Scientist: The surface this nanobody covers is a patch of strands and neighbouring loops on an adhesin. Both chains are numbered sequentially, with no antibody scheme.

The target is: MSKRFTLAALAALPIAFASVGAQAQMARYCDGRIVANSFYSNVQSNGSRSSVPYFVQLQNQSGESIRYTVRFTAPHIIGAQNGSVVAHLASYQQVTVQLGQQNFNNPSGTGQLSQADMIRYTQVTCPR

The starting binder is: EVQLVESGGGLVQAGGSLRLSCVASGIIDDDNYLAWYRQPPGNERDWVATIWDDITTYADSVKGRFTVSRDNAKNTLYLQMNSLEPEDTATYYCWDANRRIWGQGTLVTVSS

Folding the sequences together gives this model.
Amino acid sequence: MSKRFTLAALAALPIAFASVGAQAQMARYCDGRIVANSFYSNVQSNGSRSSVPYFVQLQNQSGESIRYTVRFTAPHIIGAQNGSVVAHLASYQQVTVQLGQQNFNNPSGTGQLSQADMIRYTQVTCPR
Amino acid sequence: EVQLVESGGGLVQAGGSLRLSCVASGIIDDDNYLAWYRQPPGNERDWVATIWDDITTYADSVKGRFTVSRDNAKNTLYLQMNSLEPEDTATYYCWDANRRIWGQGTLVTVSS
Repeated sequence: MSKRFTLAALAALPIAFASVGAQAQMARYCDGRIVANSFYSNVQSNGSRSSVPYFVQLQNQSGESIRYTVRFTAPHIIGAQNGSVVAHLASYQQVTVQLGQQNFNNPSGTGQLSQADMIRYTQVTCPR
Repeated sequence: EVQLVESGGGLVQAGGSLRLSCVASGIIDDDNYLAWYRQPPGNERDWVATIWDDITTYADSVKGRFTVSRDNAKNTLYLQMNSLEPEDTATYYCWDANRRIWGQGTLVTVSS
């Protein structure tokens, strides 16, 4: 049973074109042992209001299982990751983490965070 | 100060149904981001479902079987659980993300 949602709506350029060795690492954490391969969001709407959950796809680049926490410090986020939950990521595995959610009084999520914003506000820490 | 109290858990056979309630001691409304989580024995707490306004989202493992809803007049969040499976056995918690408070949980046990 997985906590992850892997649906991605990406902005300007499709990442699916990149080869395995050319996939951009959008951020590095824990001395490079964890990398973020993707930051994305999905807009969900009832026609007048919208909800925008934000996600990061993390990958363990090491040969060991890693304990990690996630903090998302962007303003106006409901349910933001705050570092209080320690999770595990097995060697070389990926996980999709919901960073938090932002709600809008418009149907399209106008005003949502960019990928650069998501990177700026995300911290991943690896406690022992 | 605001407390969340879950109820409605219990023992049920696979294929059965349960409805969980989470009563808040303060006002909840359409702007509250409310969620259900569950913690299977010996495991971490997993997200189950979220409601904000009339927008609902579900974990893949429960889509089509579980329905989250809210009654603002009663300050109550509900989780209707149908077609229960043994893998749904867990302590279920409600979460108010705006206030960052958890309920104390209600145990659901699904037997074969």

Colleague: All structures and binding effects here are computed rather than measured, and may be mistaken. The starting binder, our current lead, has no reliably placed pose.

Scientist: A basic question first: what does changing the binder's tryptophan 52 to phenylalanine and aspartate 54 to arginine do to affinity?

Colleague: It reduces predicted affinity. These CDR2 mutations shrink an aromatic ring system and reverse a charge, but neither design docks convincingly, so contacts cannot explain the loss.

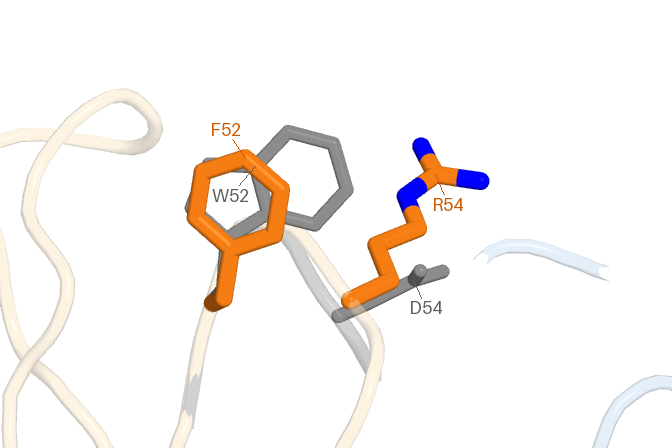
Tryptophan 52 to phenylalanine and aspartate 54 to arginine, overlaid on the new pose with old side chains gray and new ones orange; no target residue (blue in close-ups) is near enough to draw. Each close-up shows one of several predicted models, with close polar atoms joined by dashes; some don't hold up in repeat predictions, and the text doesn't count them.

Scientist: How would you describe the impact of aspartate 53 to glutamine with isoleucine 55 to threonine?

Colleague: Negative, most likely. CDR2 gives up a charge and some hydrophobic surface. The pose remains uncertain, and neither mutation can be singled out.

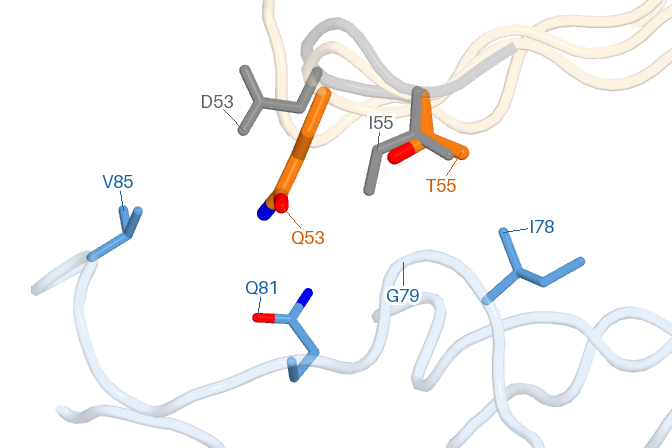
Aspartate 53 to glutamine and isoleucine 55 to threonine, overlaid on the new pose, with target Ile78, Gly79, Gln81 and Val85.

Scientist: Suppose I say isoleucine 28 to leucine would impair recognition of the target. True?

Colleague: Not true; predicted recognition stays about steady. One hydrophobic side chain replaces its isomer in CDR1, and there is still no dependable pose.

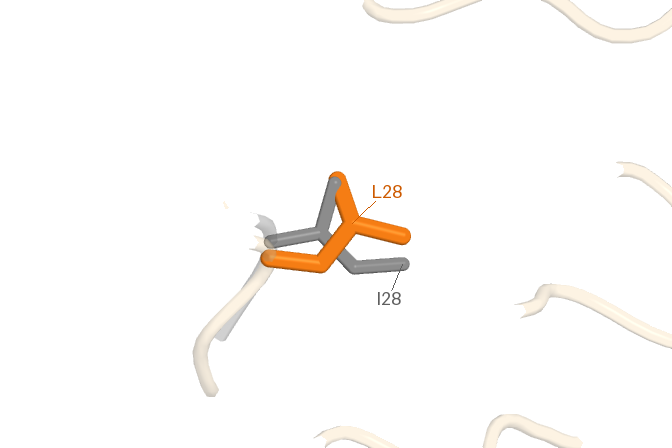
Isoleucine 28 to leucine, overlaid on the new pose, with no target residue near enough to draw.

Scientist: Could you check whether tyrosine 33 to arginine gives the target a stronger partner than the current lead?

Colleague: No, a weaker one is predicted. A flexible, positive side chain replaces a ring in CDR1, but with the docking unresolved, the cause is unclear.

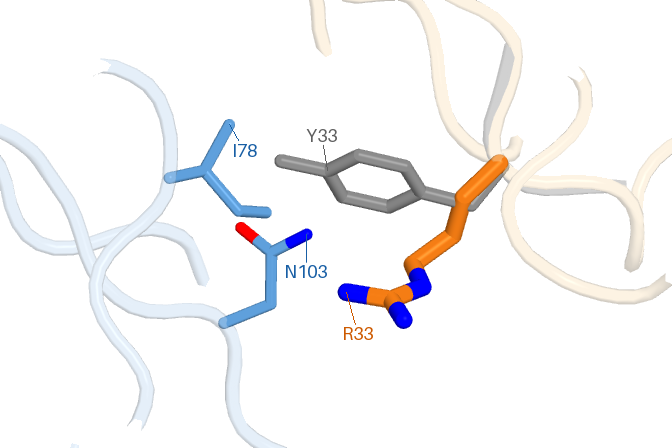
Tyrosine 33 to arginine, overlaid on the new pose, with target Ile78 and Asn103.

Scientist: What does isoleucine 55 to phenylalanine do to affinity?

Colleague: It raises predicted affinity greatly, and this variant becomes the current lead. A well-defined pose appears, with Phe55 of CDR2 lying against the target's Gln44, Ser45, Asn46, Arg49, Ser50 and Ser51, where a loop runs into a strand. Those residues are polar, but their backbone and side-chain carbons offer packing surface. A broad, flat ring plausibly covers it better than branched isoleucine can.

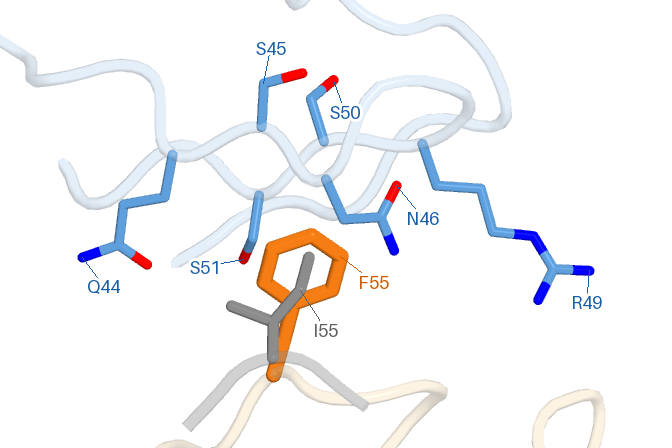
Isoleucine 55 to phenylalanine, with target Gln44, Ser45, Asn46, Arg49, Ser50 and Ser51.

Scientist: And the impact of threonine 50 to methionine?

Colleague: Probably negative, so Thr50 stays. In this CDR2 position, both side chains rest against the target's Ile78. Methionine is longer and more hydrophobic but finds no new partner, and the contacts leave the drop unexplained.

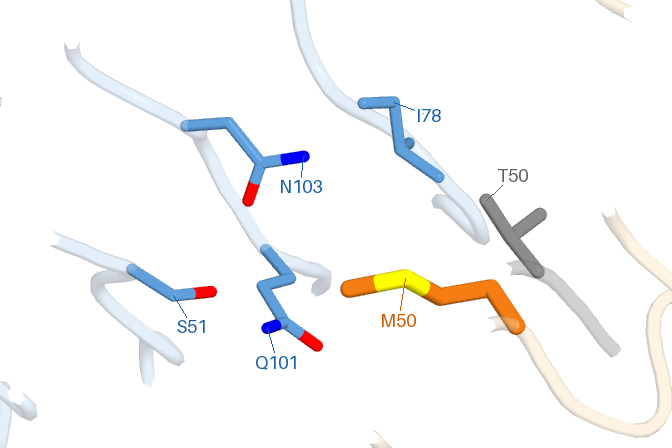
Threonine 50 to methionine, with target Ser51, Ile78, Gln101 and Asn103.

Scientist: Aspartate 53 to glutamate would impair recognition. True?

Colleague: True, and severely, according to the prediction. In the current lead, Asp53 hydrogen-bonds to the target's Asn46, and both packs and forms a salt bridge with its Arg49. Glutamate keeps the charge, yet the pose becomes unreliable. I infer that reach matters, and one extra carbon misplaces the carboxylate.

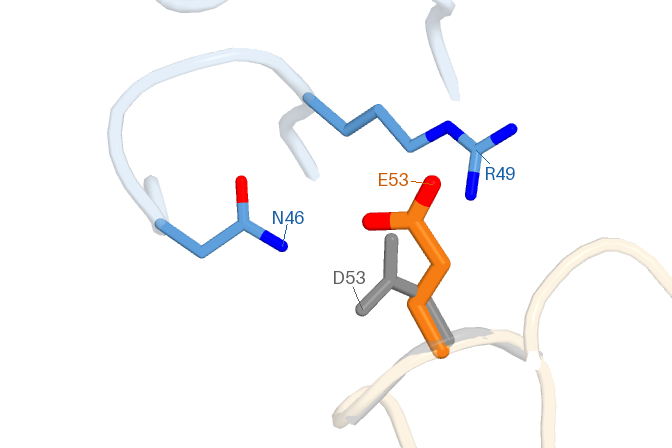
Aspartate 53 to glutamate, laid onto the earlier pose, with target Asn46 and Arg49.

Scientist: Does aspartate 54 to glycine with threonine 57 to asparagine make a stronger partner?

Colleague: No, a weaker one in the model. Asp54 touches and hydrogen-bonds to the target's Asn46, whereas glycine keeps no lasting contact. Asn57, also in CDR2, preserves threonine's packing and hydrogen bond with the target's Gln101 and adds a bond to Gln98. The pose shifts. Losing the side chain at 54 may outweigh that gain, though this variant cannot separate the two.

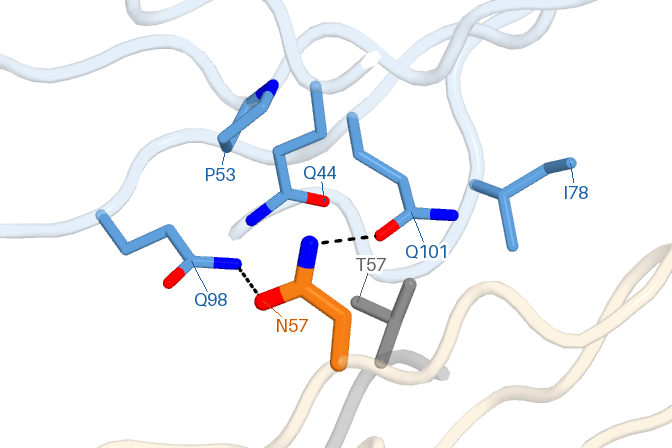
Threonine 57 to asparagine, with target Gln44, Pro53, Ile78, Gln98 and Gln101.

Scientist: What happens to affinity with aspartate 53 to phenylalanine?

Colleague: Predicted affinity falls steeply, and the binder no longer docks convincingly. The ring can replace neither the salt bridge to the target's Arg49 nor the hydrogen bond to its Asn46. Together with the glutamate result, this suggests the position needs a short acid.

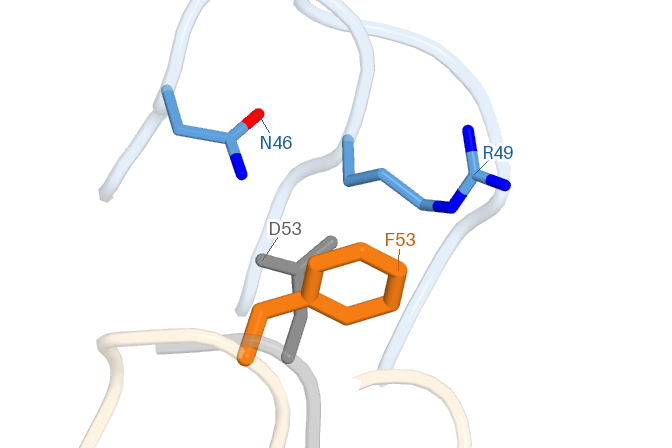
Aspartate 53 to phenylalanine, with target Asn46 and Arg49.

Scientist: How would you describe the effect of aspartate 54 to tyrosine?

Colleague: Strongly negative, most likely. The aspartate's packing and hydrogen bond with the target's Asn46 give way to an uncertain pose. Tyrosine may be too bulky beside that loop, and it also removes a negative charge.

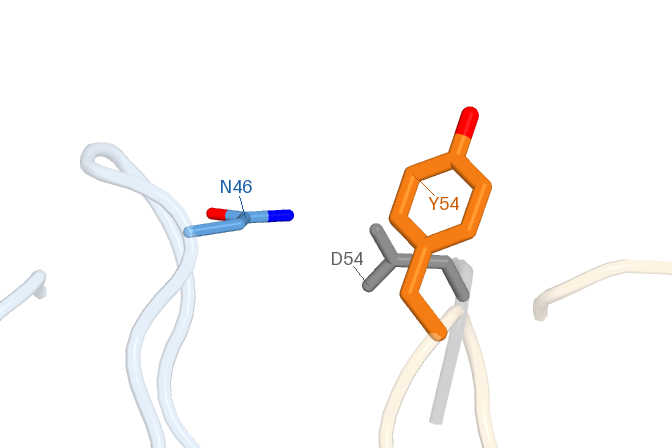
Aspartate 54 to tyrosine, with target Asn46.

Scientist: Threonine 50 to methionine combined with threonine 57 to asparagine would impair recognition. True?

Colleague: Not true; predicted recognition improves, making this the current lead. The pose shifts, and Met50 lies against the target's Gln101, where Thr50 touched Ile78. Asn57 keeps the Gln101 contacts and again adds a hydrogen bond to Gln98, as suits an amide that can both donate and accept.

Elsewhere, the binder's framework Asp46 gains hydrogen bonds to the target's Asn82 and Ser84, and the backbone of its Tyr58 bonds to Gln98, while its Asp53 loses the bond to Asn46. Methionine alone was unfavorable, so the gain seems to need Asn57. Whether Asn57 would suffice alone is unknown.

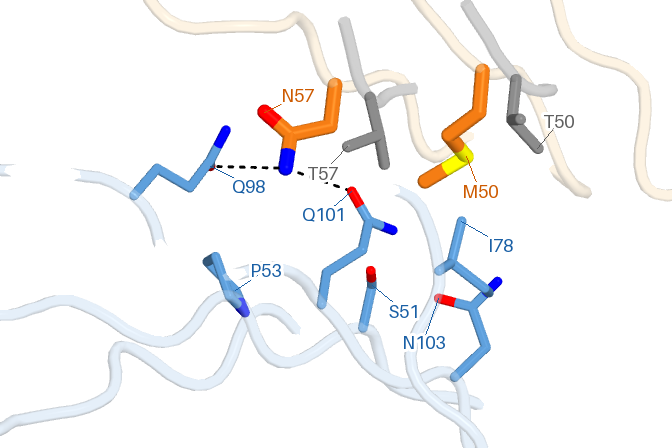
Threonine 50 to methionine and threonine 57 to asparagine, with target Ser51, Pro53, Ile78, Gln98, Gln101 and Asn103.

Scientist: Could you check whether methionine 50 to glutamine with alanine 59 to asparagine makes a stronger partner?

Colleague: No, a far weaker one is expected. Gln50 still meets the target's Gln101, but Asn59 in CDR2 loses alanine's faint contact with Gln98. Framework hydrogen bonds also disappear, from the binder's Asp46 to Asn82 and Ser84, and from its Asp60 to the Gln98 backbone. Either polar replacement could be disturbing how the framework sits.

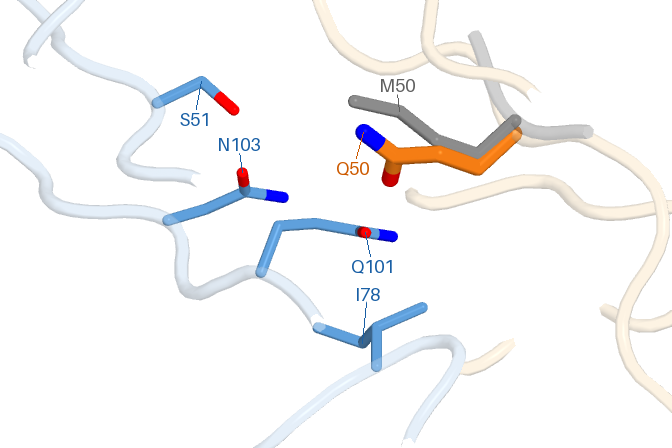
Methionine 50 to glutamine, with target Ser51, Ile78, Gln101 and Asn103.

Scientist: What do tryptophan 52 to leucine and tyrosine 58 to threonine do to affinity?

Colleague: They sharply reduce predicted affinity, leaving no trustworthy pose. Trp52 lies against the target's Arg49 and Asn103, a span leucine may be too small to cover. Tyr58, also in CDR2, bonds to the target's Gln98 through its backbone, so any effect of its ring is probably indirect. Either mutation could be responsible.

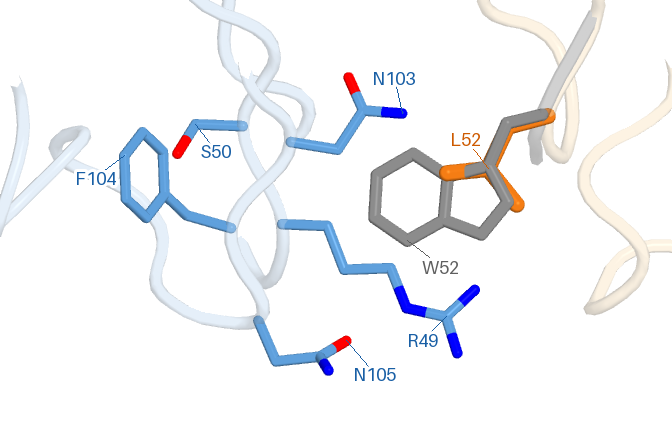
Tryptophan 52 to leucine, laid onto the earlier pose, with target Arg49, Ser50, Asn103, Phe104 and Asn105.

Scientist: And the impact of tyrosine 33 to isoleucine with aspartate 54 to glutamate?

Colleague: Positive, most likely, and this variant becomes the current lead. Ile33 packs against the target's Ile78 as tyrosine did, and the binder's Met50 now joins it, perhaps because the smaller neighbour leaves room for a hydrophobic cluster. Glu54 keeps the negative charge and still touches the target's Asn46, but without the hydrogen bond, so that bond appears dispensable. The credit belongs to the pair.

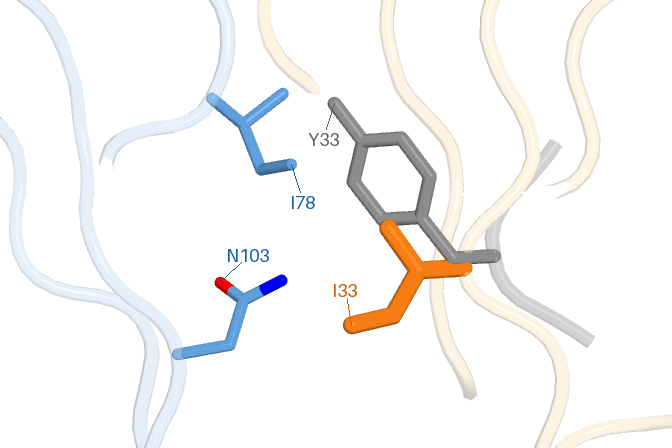
Tyrosine 33 to isoleucine, with target Ile78 and Asn103.

Scientist: Asparagine 57 to aspartate with tyrosine 58 to isoleucine would impair recognition. True?

Colleague: True; predicted recognition is badly impaired. Asp57 still bonds to the target's Gln98 and touches Gln101, but loses the hydrogen bond to the latter, possibly because a carboxylate cannot donate one. Ile58 loses the backbone bond to Gln98, and the binder's Asp60 lets go of that residue too. The network along this strand frays, though the blame cannot be divided.

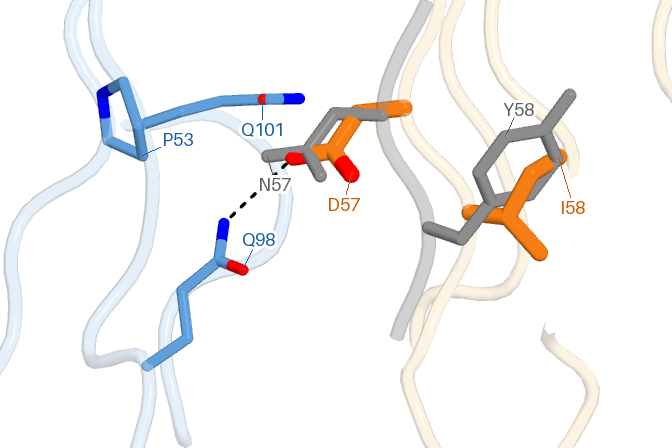
Asparagine 57 to aspartate and tyrosine 58 to isoleucine, with target Pro53, Gln98 and Gln101.

Scientist: Does aspartate 30 to tyrosine with tryptophan 52 to alanine give the target a stronger partner?

Colleague: No, a much weaker one is predicted, in a different pose. Asp30 in CDR1 only brushes the target's Arg49, and tyrosine makes no lasting contact. Ala52 gives up tryptophan's packing on Arg49 and Asn103 and merely grazes Gln101. Losing the large ring is the likelier cause, although it is never changed alone.

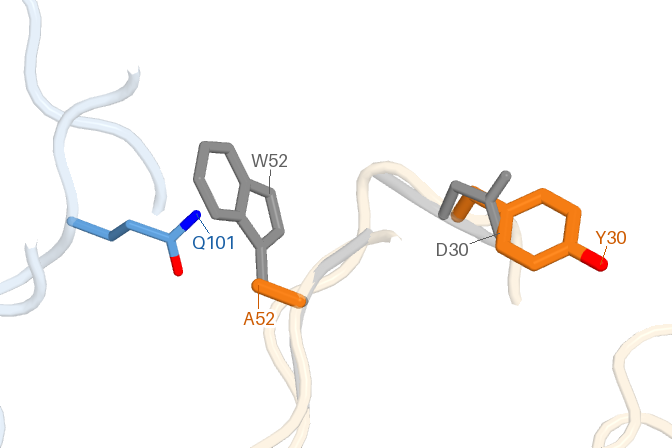
Aspartate 30 to tyrosine and tryptophan 52 to alanine, overlaid on the new pose, with target Gln101.

Scientist: Which design comes out best overall?

Colleague: The one carrying Ile33, Met50, Glu54, Phe55 and Asn57. It has a confidently modelled interface and is predicted to bind far better than the starting binder.

Its sequence is: EVQLVESGGGLVQAGGSLRLSCVASGIIDDDNILAWYRQPPGNERDWVAMIWDEFTNYADSVKGRFTVSRDNAKNTLYLQMNSLEPEDTATYYCWDANRRIWGQGTLVTVSS

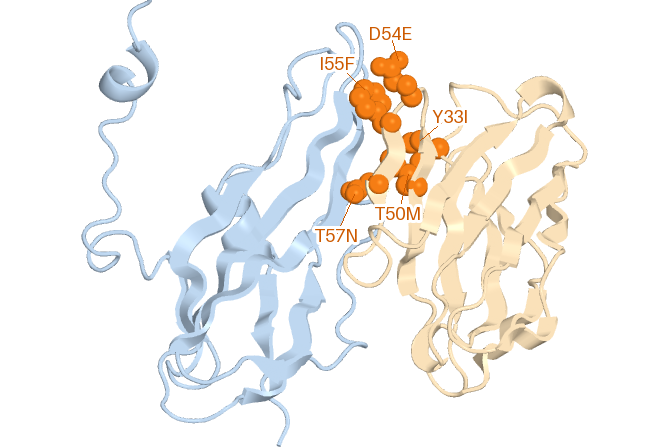
The whole final complex, with the target pale blue, the binder pale orange and side chains that differ from the start as orange spheres.

Scientist: So what does this target want from a binder?

Colleague: The predictions favor an interface carried mainly by CDR2. They call for a flat aromatic ring at binder position 55 against the target's Gln44 to Ser51 stretch, and probably tryptophan at 52 across Arg49 and Asn103. The target's Arg49 forms salt bridges with the binder's Asp31 and Asp53, and position 53 seems to need that short acid. At 54, either acid fits beside the target's Asn46.

They also favor hydrophobic Ile33 and Met50 on the target's Ile78, with Met50 accompanied by an amide at 57 that bonds to Gln98 and Gln101. The binder's Tyr58 backbone and Asp60 hold Gln98 as well. In the framework, its Arg45 backbone and Asp46 bond to the target's Asn82, Asp46 also reaches Ser84, and Trp47 covers Gly79.

The clearest things to avoid are a longer or aromatic side chain at 53 and a bulky ring at 54. On the less certain evidence of paired mutations, the predictions also discourage shrinking 52, stripping 54 to glycine, putting polar amides at 50 and 59, charging 57 or replacing Tyr58.